Target, the bacterial circadian clock protein KaiB: MSRYRFTLFVAGDTARSQRAYASLRRICRERLGDEFEIELVDVVSEPEKAEAHRILTTPTVLKEHPEPRRRITGDLSDATRVMAALGMEPGWPDLLHPA

Starting antibody Fv: VH: EVQLVQSGAEVKKPGASVKVSCKASGYRIRKHPYYWVRQAPGQGLEWIGEILFLVNYRNFNEKFKSRATLTVDTSTSTAYLELSSLRSEDTAVYYCARENTHDYWGQGTLVTVSS VL: DIQMTQSPSSLSASVGDRVTITCKASQNTGIAVAWFQQKPGKAPKGLIYSASRLQSGVPSRFSGSGSGTDFTLTISSLQPEDFATYYCQQKLGTPKTFGQGTKVEIK

This is the structural model for those sequences.
């Protein structure tokens, strides 16, 4: 069984970056418990990583694993929107044991 | 594997401050959340707060927010909890922990506050 | 704050007994619940994460179940080394509260 893997791109240590992290982490915790990884990438200090993934705006979340890969940009405060975009909607089969 | 090694026991008077250290592996301290928990003698576990250095994220139990400071020194891979305006009810063992699927805990630091 | 209410607060049991400890959250926590074992003078040790997942190196006699508000830790056949206090913790809300603990004593 493969763990969920996300990359969160932020710009600097701003309040916006902090809220993006907190929002994504809460959504993951509710749906996956601890069966996830979030790699934080600060595009200011690691611009090559942002360029490699064609990141144009922050915050941006990539769901890297499992397939299919998904992406959402902008405000992550709407948990329903974030879950839908990342394929994590409530009422789906057990996310830790996909069919 | 992450190992967390905490500073030694402290004895403080009411009104003083204490700063407990928690040394961890390398650059992993920058990108992983660390949290602090305390346990008063004969009592349960009380979550104090957490820090993620990379984005300067801190989140506190409101009970401690006005007196607790969480910092990280990346050059020494060390997290710190500073608790000010100590009272006798702050006597406890203070633990640091790294948040992950396998939470790694420090060995604990006894802080005794007595007049 | 999300309150975590553990039952029982203490119990006595014999080696080989099945032990069940429950934890009720005051609000939905999804599966963001962990269970810890603590022996006297030691730091807590993780047993169960994500409500039902066994941590590496933990004996298979430990199991967890539940989601939302109701969670259970089960020890299927109690061993002498299982004498300890057990805590649940929710990791969804702030503060990430623990239950008050369940002390398990061997008869």
């Amino acid at each position: 069984m493969s763990r969920y893997r996300f990359t969160l791109f932020v710009a600097g240590d701003t309040a916006r970056s902090q809220r993006a992290y907190a929002s994504l982490r809460r959504i993951c915790r509710e749906r996956l418990g601890d069966e996830f990884e979030i790699e934080l990438v600060d595009v200011v200090s690691e611009p090559e990583k942002a360029e490699a993934h064609r990141i144009l705006t922050t915050p941006t979340v990539l769901k890297e694993h499992p397939e299919p890969r998904r992406r959402i940009t902008g405000d992550l405060s709407d948990a329903t929107r974030v879950m839908a975009a990342l394929g994590m909607e409530p009422g789906w089969p057990d996310l830790l044991h996909p069919a | 594997e992450v190992q967390l090694v905490q500073s030694g026991a402290e004895v403080k008077k009411p009104g003083a401050s204490v700063k407990v250290s928690c040394k961890a592996s390398g650059y992993r301290i920058r990108k992983h959340p660390y949290y602090w928990v305390r346990q008063a003698p004969g009592q349960g576990l009380e979550w104090i707060g957490e820090i993620l250095f990379l984005v300067n994220y801190r989140n506190f139990n409101e009970k401690f927010k006005s007196r607790a400071t969480l910092t990280v020194d990346t050059s020494t891979s060390t997290a710190y909890l500073e608790l000010s305006s100590l009272r006798s009810e702050d006597t406890a063992v203070y633990y640091c922990a790294r948040e992950n699927t396998h939470d790694y805990w420090g060995q604990g630091t006894l802080v005794t506050v007595s007049s | 704050d999300i309150q975590m209410t553990q039952s029982p607060s203490s119990l006595s049991a014999s080696v080989g007994d099945r032990v069940t400890i429950t934890c009720k959250a005051s609000q939905n926590t999804g599966i963001a619940v962990a269970w810890f074992q603590q022996k006297p003078g030691k730091a807590p040790k993780g047993l169960i994460y994500s409500a039902s997942r066994l941590q590496s190196g933990v004996p298979s006699r430990f199991s967890g179940s539940g989601s939302g508000t109701d969670f259970t830790l089960t020890i299927s056949s109690l061993q002498p080394e299982d004498f300890a206090t057990y805590y649940c913790q929710q990791k969804l809300g702030t503060p990430k509260t623990f239950g008050q603990g369940t002390k398990v004593e061997i008869k």

The site centered on a helical stretch of KaiB carrying Q18, Y21, R25, R26, R29 and E30, flanked by an acidic loop (D34, E35) and a strand bearing L40. Antibody residues are marked HC (heavy chain) or LC (light chain) and numbered sequentially along each chain; unmarked residues are KaiB's. All structures and outcomes here came from prediction, and no affinity was measured.

The first step, HC T101->I, left computed binding about level. The threonine in CDR-H3 had only grazed R3, D34 and E35, whereas isoleucine rested against R3. Elsewhere, LC R53 settled against E35, but HC E99 stopped packing against R29 and LC I31 lost a backbone hydrogen bond to E30. Gains and losses may have canceled, and the starting design remained the current lead.

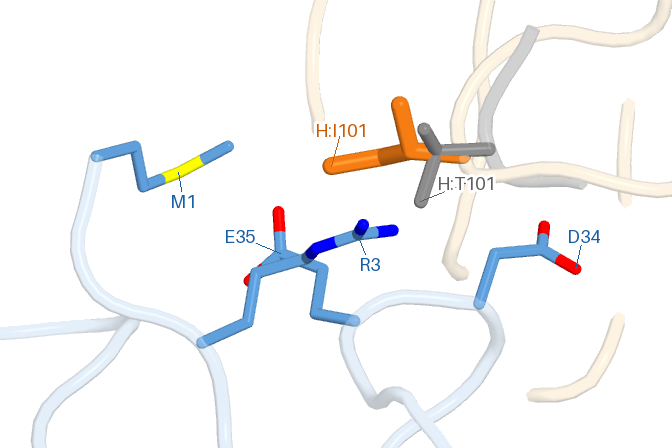
HC T101->I near KaiB M1, R3, D34 and E35, with the old side chain gray, the new one orange and target residues blue. Each close-up shows one of several predicted models, with close polar atoms joined by dashes; the text goes by what most predictions agree on, which may be fewer bonds.

With LC G30->Y, computed binding went up. Lacking a side chain, the CDR-L1 glycine had hardly reached E30. Tyrosine lay against that glutamate and hydrogen-bonded to it, which probably outweighed the contacts lost between HC Y57 and A22 and between LC I31 and both R31 and the E30 backbone. This design became the current lead.

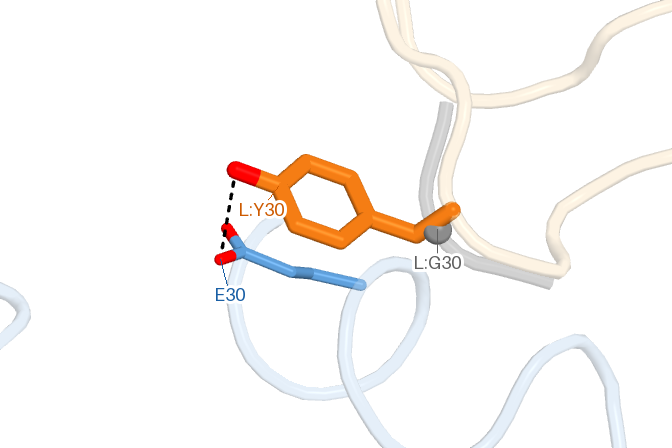
LC G30->Y beside KaiB E30.

LC K96->Y was favored by the calculation and carried forward. The CDR-L3 lysine had held a positive charge close to R25, itself positive. Tyrosine packed against R25 and hydrogen-bonded to both R25 and R29, while the backbone of LC K91 gained a hydrogen bond to R29. The likely benefit was trading repulsion for a neutral ring whose hydroxyl can accept hydrogen bonds from arginine.

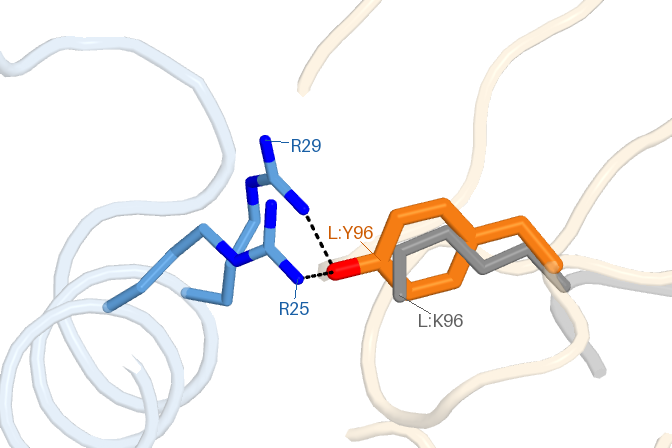
LC K96->Y with KaiB R25 and R29.

HC N56->G made no real difference to computed binding and was not kept. This CDR-H2 position hydrogen-bonded to Q18 through its backbone, which glycine could still do. The asparagine's contact with D13 disappeared, suggesting that it had contributed little.

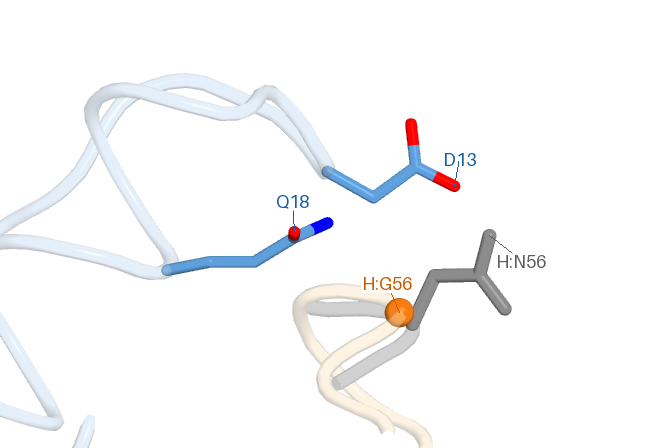
HC N56->G next to KaiB D13 and Q18.

The calculation was indifferent to HC N100->G. The CDR-H3 asparagine had no consistent partner on KaiB in this design, and glycine merely brushed D34, so there seemed to be little to lose or gain. The current lead stood.

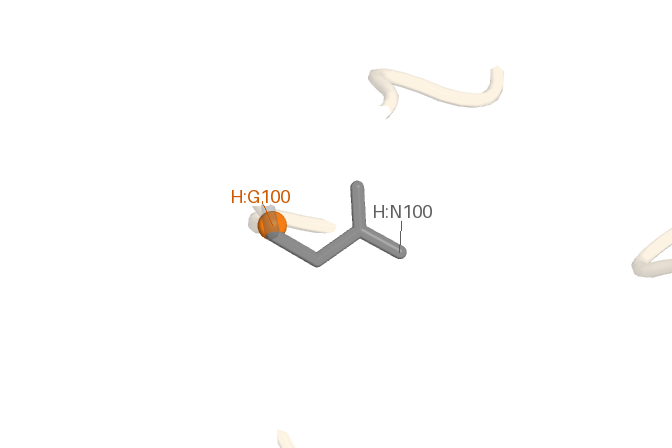
HC N100->G, with no KaiB residue near enough to be drawn.

After LC L92->Q, computed binding went down. Leucine in CDR-L3 had nestled against R26, R29 and E30, and glutamine made only glancing contact with them. Charged side chains have nonpolar stems, which a leucine can probably cover better than a polar amide can. A new hydrogen bond from HC Y57 to R25 did not make up the difference, and the leucine stayed.

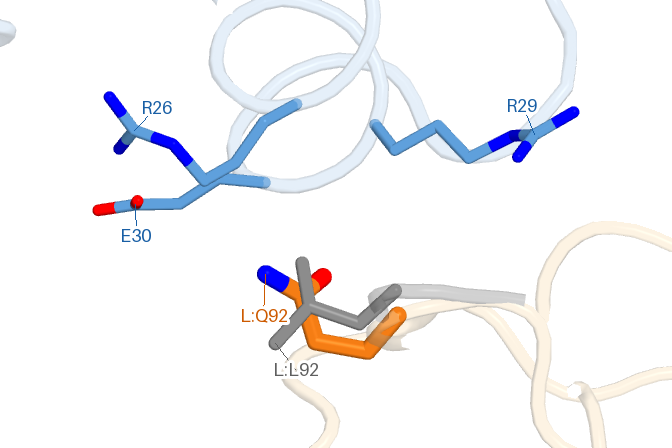
LC L92->Q among KaiB R26, R29 and E30.

The next step combined HC P33->V, HC Y57->L, HC T101->I and LC K91->R, and computed binding went up. HC V33 packed against Y21, which the proline had scarcely met, and HC L57 preserved the tyrosine's contacts with Q18 and Y21. HC I101 gave up a hydrogen bond that the threonine by then made to the D34 backbone and lay against R3, D34 and E35. LC R91 behaved like the lysine: it packed against R29 and D34, formed a salt bridge to D34 and a backbone hydrogen bond to R29, and still sat near R29's like charge. LC R53 also came to rest on H97.

Better nonpolar packing was a plausible cause, but no single swap could be credited, and HC T101->I alone had been neutral in the starting design. All four entered the current lead.

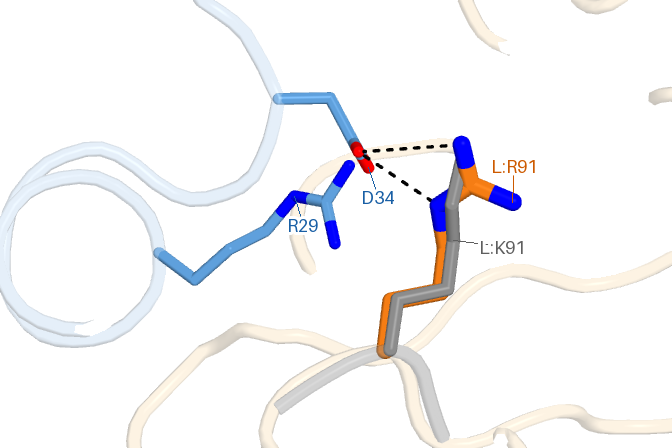
LC K91->R with KaiB R29 and D34.

Computed binding held steady with LC L92->I. Isoleucine covered R26, R29 and E30 as leucine had. Set beside the glutamine result, this suggested that nonpolar bulk mattered more here than the exact branching. The current lead kept leucine.

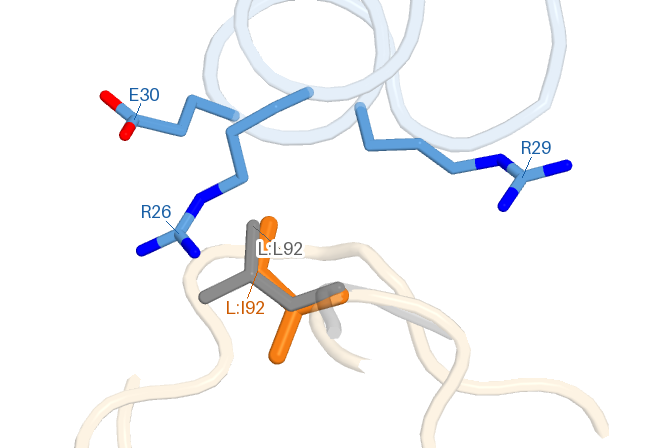
LC L92->I among KaiB R26, R29 and E30.

HC V33->Y was disfavored by the calculation and dropped. The ring in CDR-H1 reached R25 as well as the valine's partner, Y21. However, HC L57 came away from Y21, HC K31 lost a salt bridge to E39, and LC R53 no longer packed against H97. The larger side chain may have gained its contact by unsettling its neighbors.

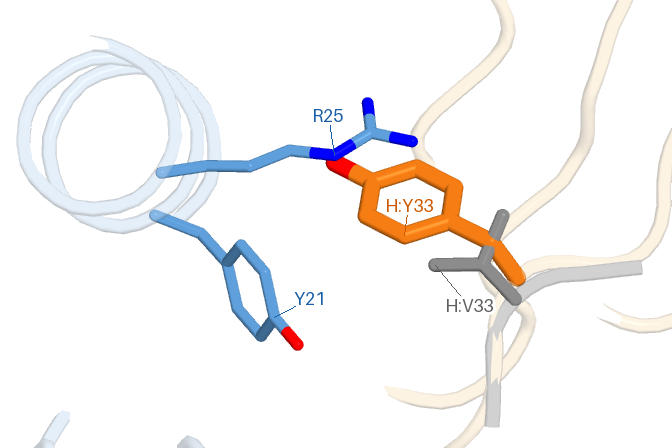
HC V33->Y beside KaiB Y21 and R25.

HC E50->Y sent computed binding sharply down. The CDR-H2 glutamate had formed a salt bridge with R25, whereas tyrosine leaned on Y21. LC Y96 also lost its hydrogen bond to R29 and LC R53 let go of H97, though LC S50 gained a backbone hydrogen bond to D34. Removing a negative charge from beside KaiB's arginines was the likeliest cause, and the glutamate was retained.

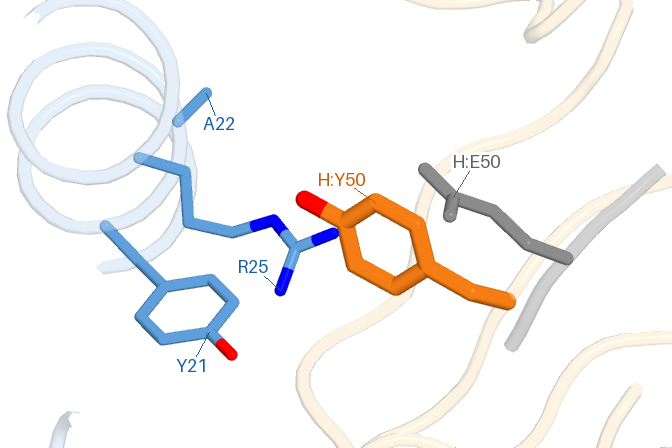
HC E50->Y with KaiB Y21, A22 and R25.

Made together, HC N100->R, LC I31->V, LC R53->Q and LC L92->H were strongly disfavored by the calculation. HC R100 touched E37 in place of the hydrogen bond that the asparagine now made to R3. The shorter LC V31 lost the isoleucine's packing against L32 and G33, only skimming the latter. LC Q53 lay against E35 where the arginine had engaged H97, and LC H92 kept E30 but lost R26 and R29.

The losses spread to the contacts of HC K31 with E39, HC V55 with L40 and LC A32 with R29, although LC Y96 gained packing against R29. Thinner nonpolar cover around the end of the helix may have been responsible, but the swaps' effects could not be separated. None was carried forward.

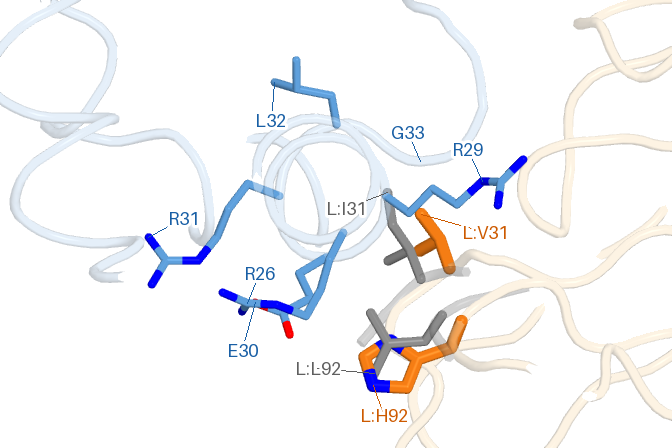
LC I31->V and LC L92->H with KaiB R26, R29, E30, R31, L32 and G33.

LC R53->K left computed binding essentially unchanged, and the current lead stayed as it was. The CDR-L2 arginine had rested on H97 and hydrogen-bonded to it, while lysine only grazed E35. The H97 contact therefore looked dispensable.

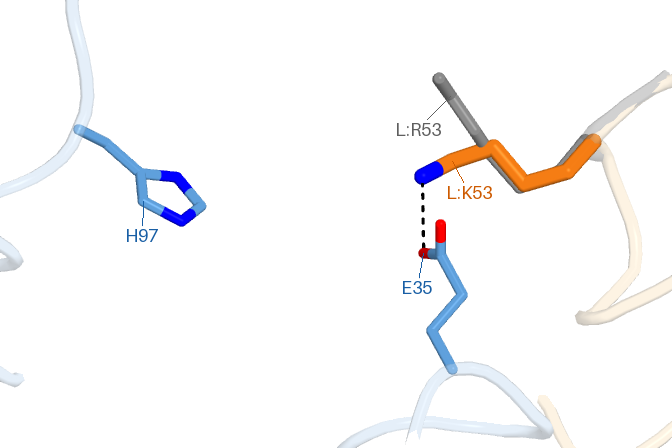
LC R53->K near KaiB E35 and H97.

With HC N56->P, HC L57->M, LC R53->K and LC R91->F in one step, computed binding went far down. HC P56 lost the backbone hydrogen bond to Q18 and most of the contact with D13; proline has no backbone NH and restricts a loop's shape. HC M57 added S17 and L40 to the leucine's contacts, and LC K53 again left H97. LC F91 packed against R29, G33 and D34 and kept the backbone bond to R29, but could not form the salt bridge to D34. Among other shifts, HC K31 lost its bonds to E46 and the L40 backbone.

Since LC R53->K alone had been neutral, the lost polar bonds at Q18, D34 and HC K31 were more plausible causes, though none was isolated. The set was discarded.

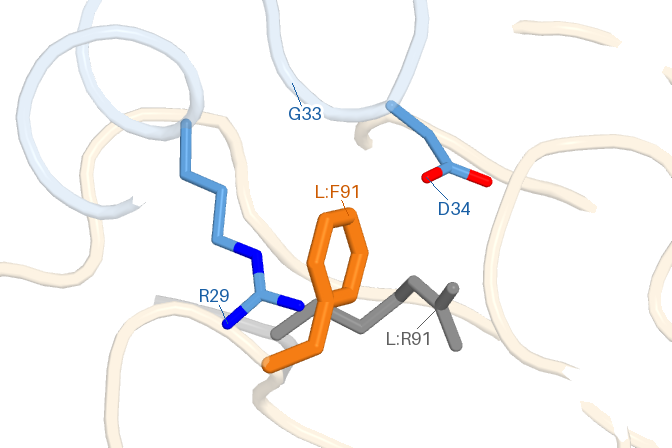
LC R91->F with KaiB R29, G33 and D34.

The calculation neither favored nor disfavored HC I101->D. Isoleucine had lain across R3, D34 and E35, whereas aspartate kept only R3 and formed a salt bridge with it. The charge pair apparently offset the lost packing, and isoleucine remained in the current lead.

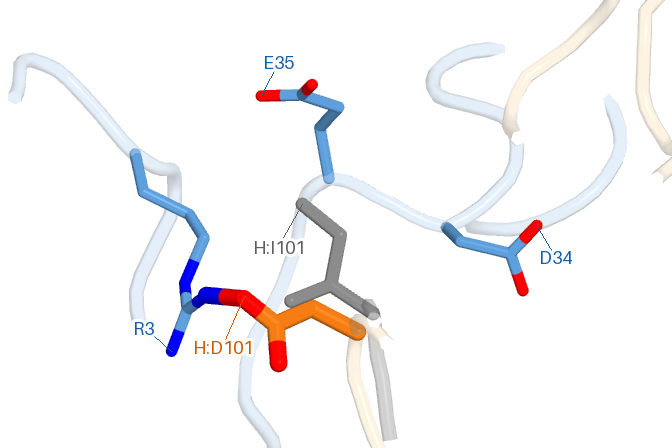
HC I101->D near KaiB R3, D34 and E35.

After LC Y49->N, computed binding was about the same. This framework tyrosine had packed against D34 and E35; asparagine stayed against D34 and hydrogen-bonded to E35. Nearby, LC R53 traded its packing against H97 for a hydrogen bond to the backbone of KaiB L96. The acidic loop seemed to accept either partner, and the swap was not kept.

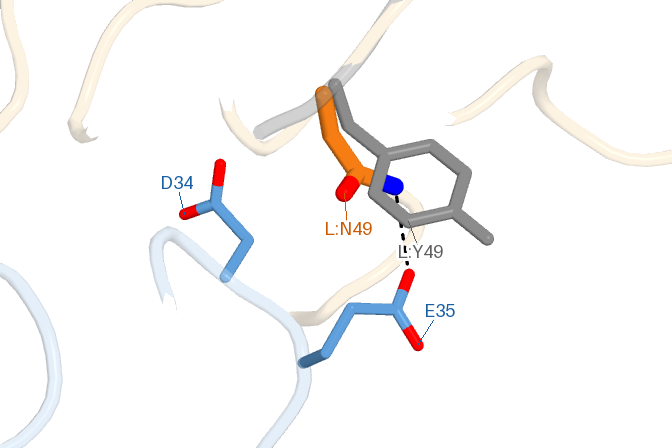
LC Y49->N beside KaiB D34 and E35.

The best design overall carried HC P33->V, HC Y57->L, HC T101->I, LC G30->Y, LC K91->R and LC K96->Y. Its computed binding was far above that of the start, and its interface was predicted with confidence.

Final sequence: VH: EVQLVQSGAEVKKPGASVKVSCKASGYRIRKHVYYWVRQAPGQGLEWIGEILFLVNLRNFNEKFKSRATLTVDTSTSTAYLELSSLRSEDTAVYYCARENIHDYWGQGTLVTVSS VL: DIQMTQSPSSLSASVGDRVTITCKASQNTYIAVAWFQQKPGKAPKGLIYSASRLQSGVPSRFSGSGSGTDFTLTISSLQPEDFATYYCQQRLGTPYTFGQGTKVEIK

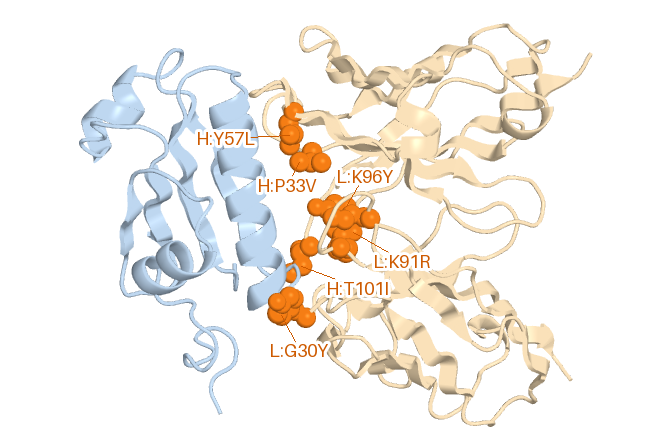
The whole final complex, with KaiB pale blue, the antibody pale orange and side chains that differ from the start as orange spheres.

Taken together, the predictions favored a binder that complemented KaiB's charges and covered the nonpolar surface between them. R25 and R29 were best met by acids at HC 50 and HC 99 and a neutral, hydrogen-bonding tyrosine at LC 96, while D34 was paired with lysine or arginine at LC 91. Around the end of the helix, the calculation preferred tyrosine at LC 30 and leucine or isoleucine at LC 92, with LC I31 covering L32 and G33. On the Q18, Y21 and L40 face, the best design used compact aliphatic side chains at HC 33, 52, 54, 55 and 57, together with backbone hydrogen bonds to Q18 and salt bridges from HC K31 to E39 and E46.

HC 56, HC 100, HC 101, LC 49 and LC 53 tolerated the single swaps tried there. The predictions argued against lysine next to R25, an aromatic ring in place of the acid at HC 50, a bulky ring at HC 33 and a polar side chain at LC 92. Proline at HC 56, valine at LC 31 and loss of the positive charge at LC 91 were less certain hazards, having appeared only in disfavored combinations.